# Nanobody substitutions against a heme NO-binding domain-containing protein

Target sequence: MKGFIFTNFLDFVEKSHGLEMVDDMISNTNLASGGVYSAFNSYDYNELVVLLTYFSKQTEIKDVVILEQFGRFVFPYLIGKHSYITKNYSKPLDFLAGIENHIHIEVKKIYNDADLPTFKVKNRTDNKLTLIYKSSRGLTYFAIGLIKESLNHFDVEGSVLIDDSYDKNEGVKLDIQLLT

Starting nanobody, numbered sequentially along the chain: DVQLVESGGGLVQPGGSLRLSCAASGFTFSKSVLGWFRQAPGKEREFIGAILWGLGETYYADSEQGRFTISRDNSKNTLYLQMNSLRPEDTAVYYCAKKGPGRRSVVRPSSYAYWGQGTLVTVSS

Predicted complex (target, then binder):
């Protein structure tokens, strides 16, 4: 997992709960990195799980809620540094359908060893998009946060729902529905 | 001295809306975790939601069904609770509160060191 995810997670915690919470997390989690991350280096995904679990336990905010808020927090930082990616799109469903074949390719040019999840388009209409999310990691709600904030970026209202009836061995089915 | 004063309570019919205000003073408003709680007759104080430090991120109780919205105006040192689609079960005294220094939980009343006097909301036809 790239270090910019960890630096953004600690920044998210600082900006939502203050620096004392960040210091407490680092001091009490015994991370191999020592809580010091470089944006372009890779670190163990389990360090994020440890930080998230500790933060969730101390605040009593559910980890899935924290992950979704974090995804929304990260989106403008990711896109703000790479606005040329979003400029090619006028519609959010075009952007989201392009994750695998365009956006992830551009991200890998910047972070050449990034371990990115897959997003396969299963179905699409003018106001609906079905994505199959697949990753070696349990970050579904982080992905939902990114998707929700992309809708806000395009000034469009919509919903993002997990289809619980879908075979979990085949990935996570995300149903995206625009309200307009 | 930390002061929190709720206002905007009253009688409202089912399905109606009400906005509560909490005027705050004596602390750095934008660098505080602030919460809304309510207490129905004969029940314990119930967490409604909180607004987090600096960024205005909000966290709501699991029992909340999207009818309530927390916001704040840093220029007026005022916290708000917008309540829509009110039900008789929402009848309670509503409190704003400030999380204490060194407290970690966002949801527990025991993590909140400073409380307003409360404002009564009655939902009845």
């Amino acid at each position: 997992m790239k270090g910019f995810i960890f630096t953004n997670f600690l920044d998210f915690v600082e900006k939502s709960h203050g620096l004392e919470m960040v210091d407490d997390m680092i001091s009490n989690t015994n991370l191999a990195s020592g809580g010091v991350y470089s944006a372009f280096n890779s670190y163990d995904y389990n360090e994020l799980v440890v930080l998230l679990t500790y933060f969730s336990k101390q605040t009593e905010i559910k980890d899935v809620v924290i992950l979704e808020q974090f995804g929304r927090f990260v989106f403008p930082y990711l896109i703000g540094k790479h606005s040329y990616i979003t400029k090619n799109y006028s519609k959010p469903l075009d952007f989201l359908a392009g994750i695998e074949n365009h956006i992830h390719i551009e991200v890998k040019k910047i972070y050449n060893d990034a371990d990115l999840p897959t997003f396969k388009v299963k179905n699409r209409t003018d106001n609906k998009l079905t994505l199959i999310y697949k990753s070696s990691r349990g970050l579904t709600y982080f992905a939902i946060g990114l998707i929700k904030e992309s809708l806000n970026h395009f000034d469009v209202e919509g919903s993002v729902l997990i289809d619980d009836s879908y075979d979990k061995n085949e990935g996570v089915k995300l149903d995206i529905q625009l309200l307009t | 001295d930390v002061q929190l004063v709720e206002s905007g309570g009253g009688l409202v019919q089912p399905g109606g809306s009400l906005r509560l205000s909490c005027a705050a003073s004596g602390f750095t408003f934008s660098k505080s975790v602030l919460g809304w709680f309510r207490q129905a007759p004969g029940k314990e104080r119930e967490f409604i939601g909180a607004i987090l430090w600096g960024l205005g991120e909000t966290y709501y109780a699991d029992s909340e069904q999207g009818r309530f919205t927390i916001s704040r105006d840093n220029s007026k040192n005022t916290l708000y609770l917008q309540m829509n689609s009110l039900r008789p079960e929402d009848t309670a005294v509503y409190y704003c509160a400030k999380k204490g220094p060194g407290r970690r939980s966002v949801v527990r009343p025991s993590s909140y060191a400073y409380w307003g006097q409360g404002t009564l909301v009655t939902v009845s036809s």

All structures and binding effects here are model predictions, not experimental findings.

## CDR3 beside target Glu60

What does histidine in place of the binder's Ser105 do to target engagement? Predicted engagement is far weaker. Ser105 forms a backbone-to-backbone hydrogen bond with target Gln58 and also hydrogen-bonds to target Glu60. The variant has no reliable bound arrangement, perhaps because a ring fits poorly where the two backbones run so close.

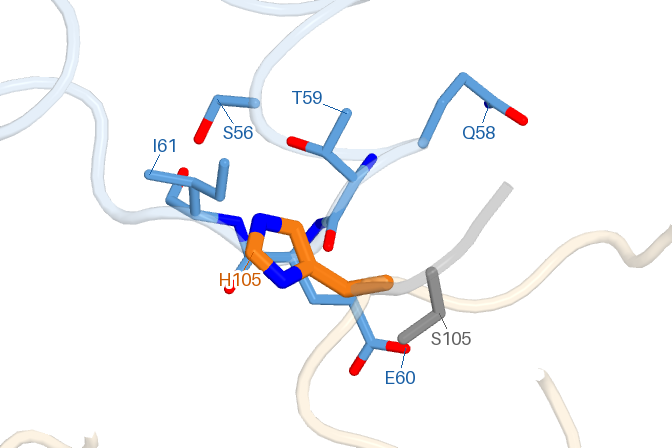
Histidine (orange) in place of Ser105 (gray), overlaid on the parent pose, with target Gln58, Thr59 and Glu60 in blue. Each close-up shows one of several predicted models, with close polar atoms joined by dashes; some don't hold up in repeat predictions, and the text doesn't count them.

Does asparagine in place of Ser105 give better affinity than the parent sequence has? No, predicted affinity is far poorer, and the binder's placement becomes uncertain. Asparagine can form hydrogen bonds too, so polarity alone seems insufficient: serine's short reach may matter.

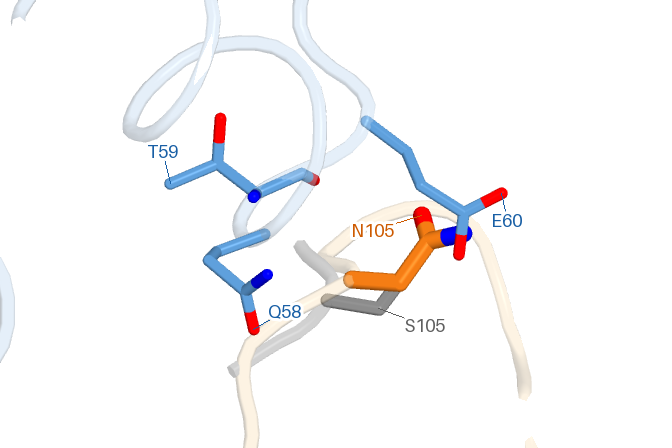
Asparagine in place of Ser105, overlaid on the parent pose beside target Gln58, Thr59 and Glu60.

## CDR2 near target Ser16, and CDR3 Arg108

How does binding fare with threonine in place of Trp53 and lysine in place of Arg108? Modelled binding is severely impaired. Trp53 lies against target Ser16, His17 and Gly18, its backbone hydrogen-bonded to that of Ser16, while Arg108 forms a salt bridge with target Glu60. The variant yields no convincing complex, and this step cannot separate the two effects.

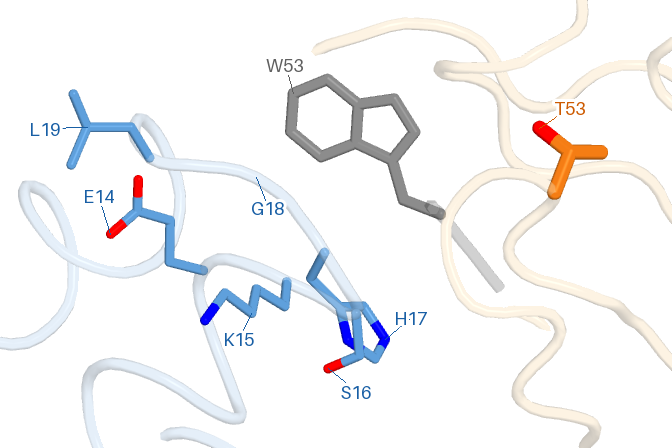
Threonine in place of Trp53, overlaid on the parent pose beside target Ser16, His17 and Gly18.

Could arginine in place of Gly54 tighten the binder's hold? No, the predicted hold is looser. Gly54 only grazes target Lys15, and the variant cannot be placed reliably, so contacts explain little. The loop may need glycine's flexibility, or the lysine may repel another positive charge.

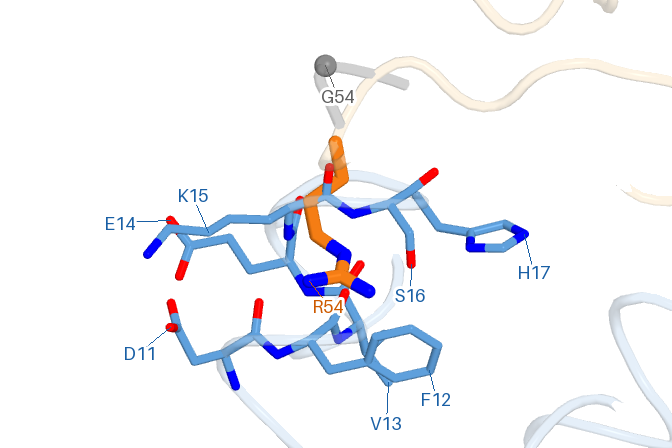
Arginine in place of Gly54, overlaid on the parent pose near target Glu14, Lys15 and Ser16.

Is binding enhanced by isoleucine in place of Leu52 with alanine in place of Leu55? No, computed binding is essentially unaltered. Position 52 trades target Ser16 and His17 for Ile61, and position 55 loses target Phe73. Trp53 gives up target Gly18 and its hydrogen bond to Ser16, and binder Thr58 loses its bond to target Gln69. New packing of Trp53 against target Phe12, Ile61 and Gln69 may compensate. The starting design remains the parent sequence.

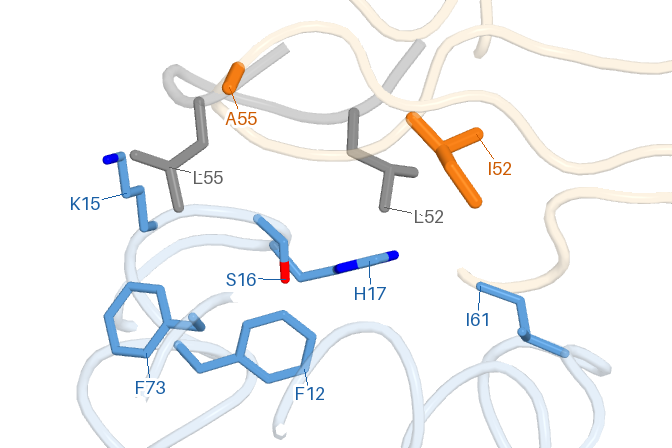
Isoleucine in place of Leu52 and alanine in place of Leu55, with target Ser16, His17, Ile61 and Phe73.

## CDR3 at target Gln58, and CDR2 at target His17

Is tyrosine in place of Arg104 likely to make the binder stickier? Yes, it is predicted to be stickier. Arginine forms a salt bridge with target Asp24 and both touches and hydrogen-bonds to target Gln58. Tyrosine gives up those polar links but rests against both residues and target Met21, suggesting that this helical patch suits a flat ring better than a flexible, charged chain. Tyr104 joins the parent sequence.

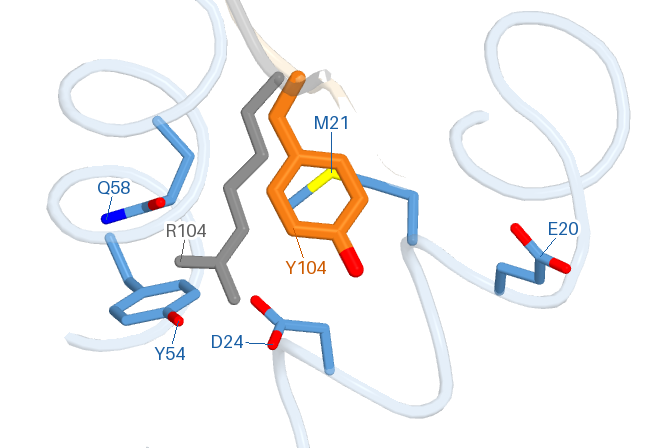
Tyrosine in place of Arg104, with target Met21, Asp24 and Gln58.

What happens to engagement with tyrosine in place of Ser105? Expected engagement is much weaker. Serine hydrogen-bonds to target Gln58 and Glu60 and nestles against the latter, whereas tyrosine leaves the binding mode unresolved. A hydroxyl on a bulky ring apparently cannot do the same job.

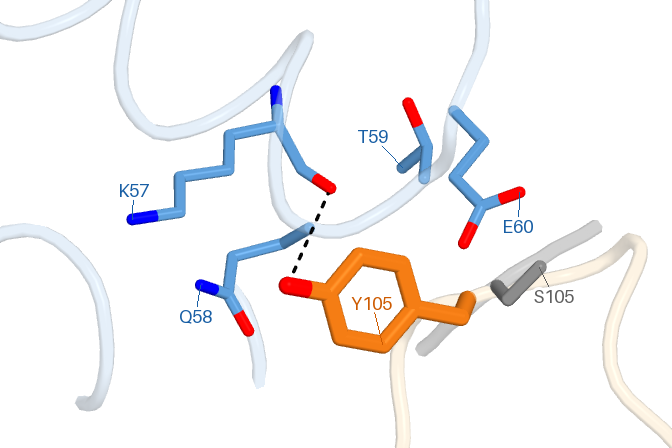
Tyrosine in place of Ser105, with target Gln58, Thr59 and Glu60.

Does threonine in place of Trp53, on its own, give better affinity? No, computed affinity is far poorer, with no dependable complex even though Arg108 is retained. Threonine is probably too small to cover target Ser16, His17 and Gly18 as tryptophan does.

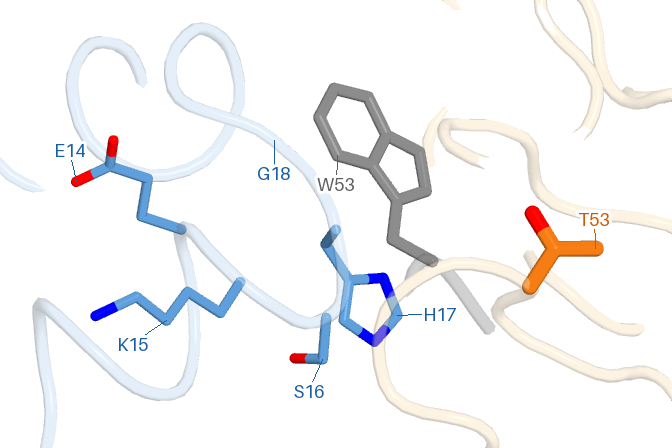
Threonine in place of Trp53, overlaid on the parent pose near target Ser16, His17 and Gly18.

What is the binding outcome of leucine in place of Tyr104 with asparagine in place of Ser105? Predicted binding is greatly impaired. The parent's pair contacts target Met21, Asp24, Gln58 and Glu60, while the variant has no trustworthy placement. Asparagine is already damaging alone, so this step says little about leucine.

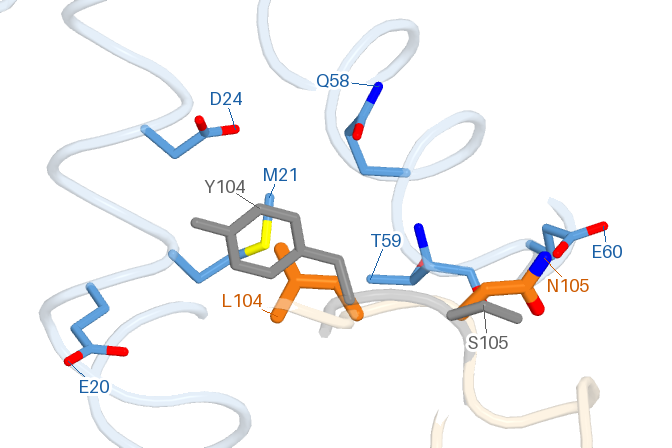
Leucine in place of Tyr104 and asparagine in place of Ser105, overlaid on the parent pose by target Met21, Asp24, Gln58 and Glu60.

Could serine in place of Leu52 with aspartate in place of Ser105 give a tighter hold? No, the modelled hold is far looser, and the bound geometry is unclear. Aspartate may be repelled by target Glu60, Ser105's partner, while serine offers less surface than Leu52 to target His17. Either or both could be responsible.

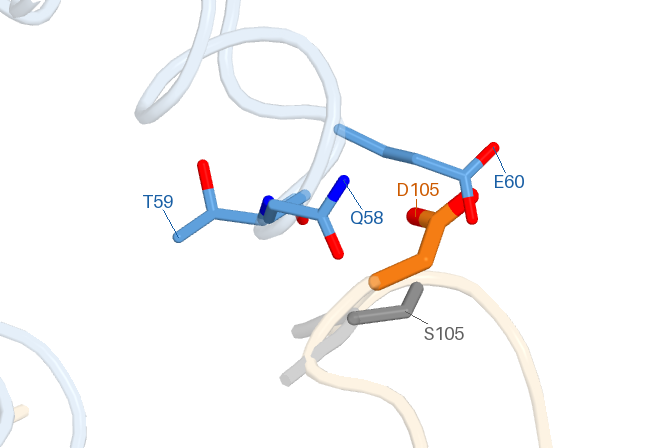
Aspartate in place of Ser105, overlaid on the parent pose beside target Gln58, Thr59 and Glu60.

Is binding enhanced by glycine in place of Leu52? No, predicted binding is sharply diminished. Leucine leans on target His17, and without its side chain no credible complex emerges. Lost packing and a floppier loop are both plausible causes.

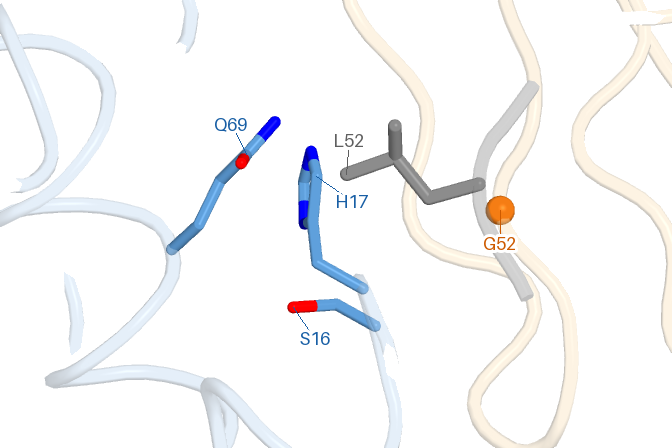
Glycine in place of Leu52, with target Ser16, His17 and Gln69.

Are methionine in place of Leu52 and histidine in place of Tyr104 likely to make the binder stickier? Yes, it is computed to be stickier. Met52 touches target Ser16 and His17, where the parent's leucine reaches only His17. His104 keeps the ring contacts with target Met21, Asp24 and Gln58 and adds a hydrogen bond to Asp24. Methionine's flexibility and histidine's polar ring may each help, but neither is tested alone. Both are carried forward.

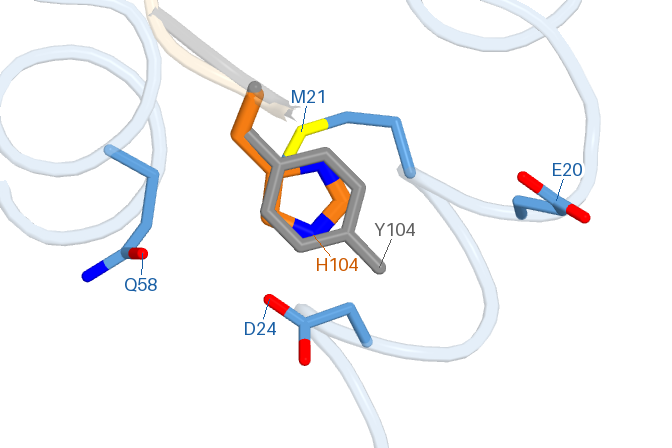
Histidine in place of Tyr104, with target Met21, Asp24 and Gln58.

## CDR2 along target Val65 and Gln69

How does isoleucine in place of Glu57 affect engagement? Predicted engagement stays about the same. Glutamate contacts target Gln69, and isoleucine adds target Phe12, apparently too little to matter. The parent sequence keeps Glu57.

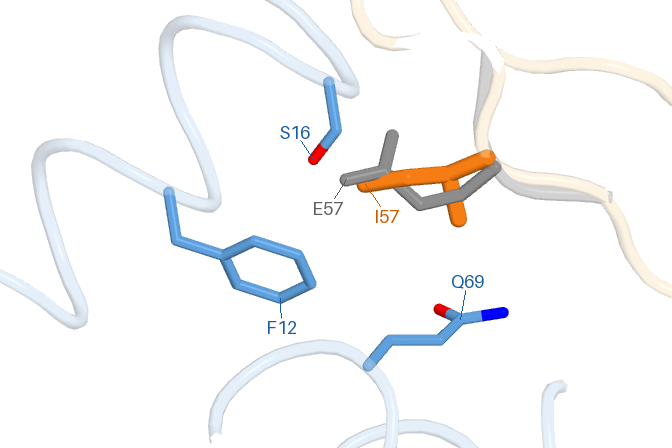
Isoleucine in place of Glu57, with target Phe12, Ser16 and Gln69.

Does arginine in place of Tyr59 give better affinity? No, expected affinity is far poorer. Tyr59 covers target Ile61 and Val65 and hydrogen-bonds to the backbone of target Lys62. The variant cannot be positioned with confidence, plausibly because a positive charge suits neither that nonpolar patch nor the neighbouring lysine.

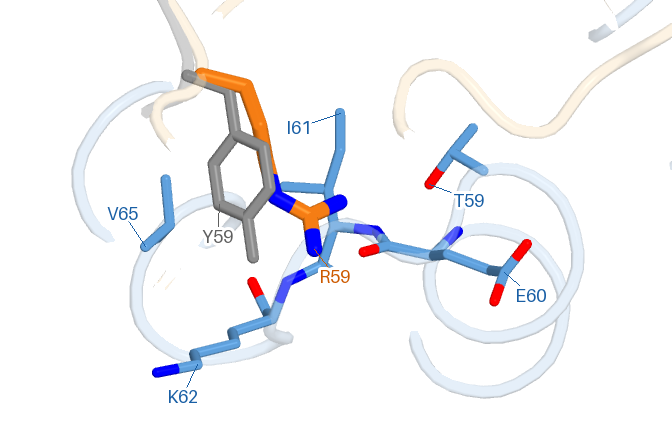
Arginine in place of Tyr59, overlaid on the parent pose beside target Ile61, Lys62 and Val65.

How does binding fare with phenylalanine in place of Glu57? Modelled binding is improved. Where glutamate meets only target Gln69, phenylalanine also reaches target Phe12, Arg72 and Phe73. Since isoleucine makes little difference, the benefit probably comes from the broad aromatic ring more than from removing a charge. Phe57 enters the parent sequence.

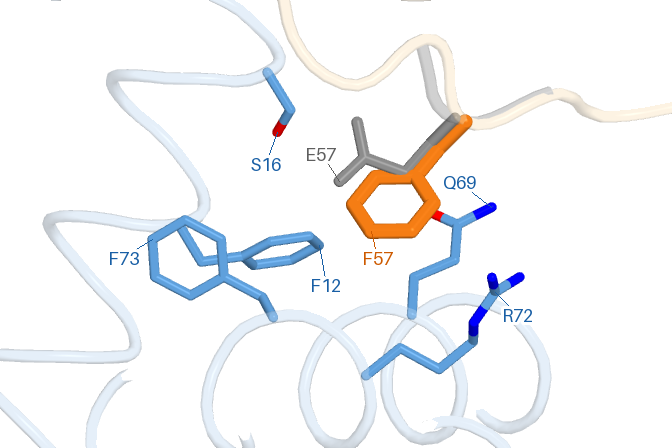
Phenylalanine in place of Glu57, with target Phe12, Gln69, Arg72 and Phe73.

## Contacts with target Glu20 and Phe73

Could arginine in place of Gly102 tighten the hold? No, the predicted hold stays similar. Glycine's backbone hydrogen-bonds to target Glu20, whereas arginine finds no lasting partner despite its complementary charge. That bond seems dispensable, but the substitution is not kept.

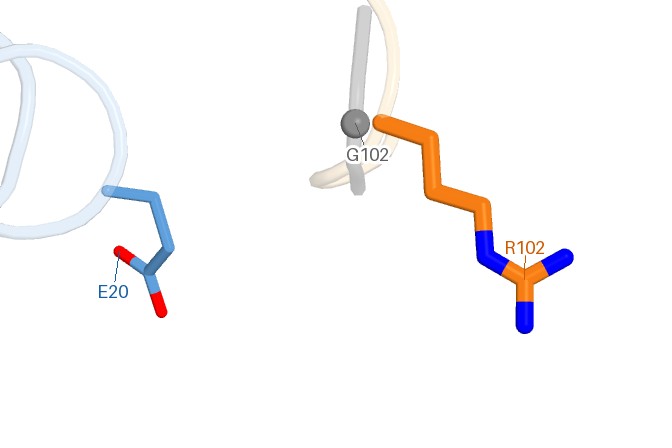
Arginine in place of Gly102, with target Glu20.

Is binding enhanced by glutamine in place of Leu55? No, computed binding is essentially unaltered. Leucine touches target Phe73, while glutamine makes no persistent contact. Binder Phe57 loses target Arg72, and binder Thr58 its hydrogen bond to target Gln69, but Met52 and Phe57 both gain target Ile61, which may offset the losses. Leu55 stays.

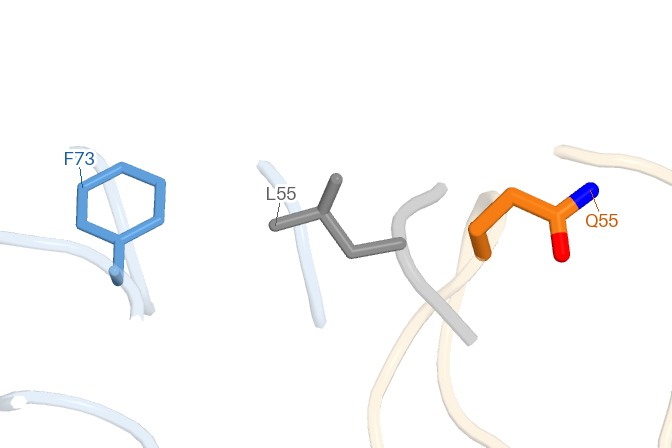
Glutamine in place of Leu55, with target Phe73.

## The whole interface

The best design overall carries Met52, Phe57 and His104, and is predicted to bind far better than the starting nanobody, with a confidently modelled interface.

Its sequence: DVQLVESGGGLVQPGGSLRLSCAASGFTFSKSVLGWFRQAPGKEREFIGAIMWGLGFTYYADSEQGRFTISRDNSKNTLYLQMNSLRPEDTAVYYCAKKGPGRHSVVRPSSYAYWGQGTLVTVSS

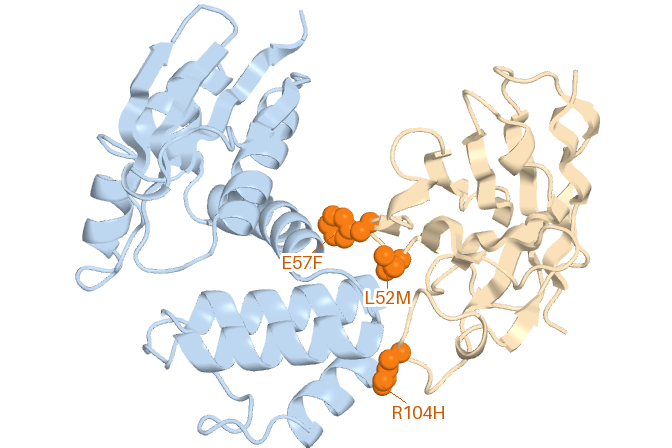
The final complex, with the target pale blue, the binder pale orange and side chains that differ from the start as orange spheres.

In the binder's CDR2, the predictions favor substantial nonpolar and aromatic side chains: methionine, leucine or possibly isoleucine at 52, tryptophan at 53 against target Ser16 to Gly18, phenylalanine at 57 beside target Phe12 and Phe73, and tyrosine at 59 over target Ile61 and Val65.

In CDR3, they favor a ring at 104, histidine or tyrosine, facing target Met21, Asp24 and Gln58, followed by a small serine at 105. The backbones of binder Ser105 and Val106 pair with those of target Gln58 and Thr59. Salt bridges from binder Arg108 to target Glu60 and from framework Asp62 to target Lys62 persist, though neither is tested alone.

Binder positions 55 and 102 tolerate the substitutions tried. The predictions argue against enlarging Ser105, shrinking Trp53, removing the side chain at 52, or putting arginine at 54 or 59.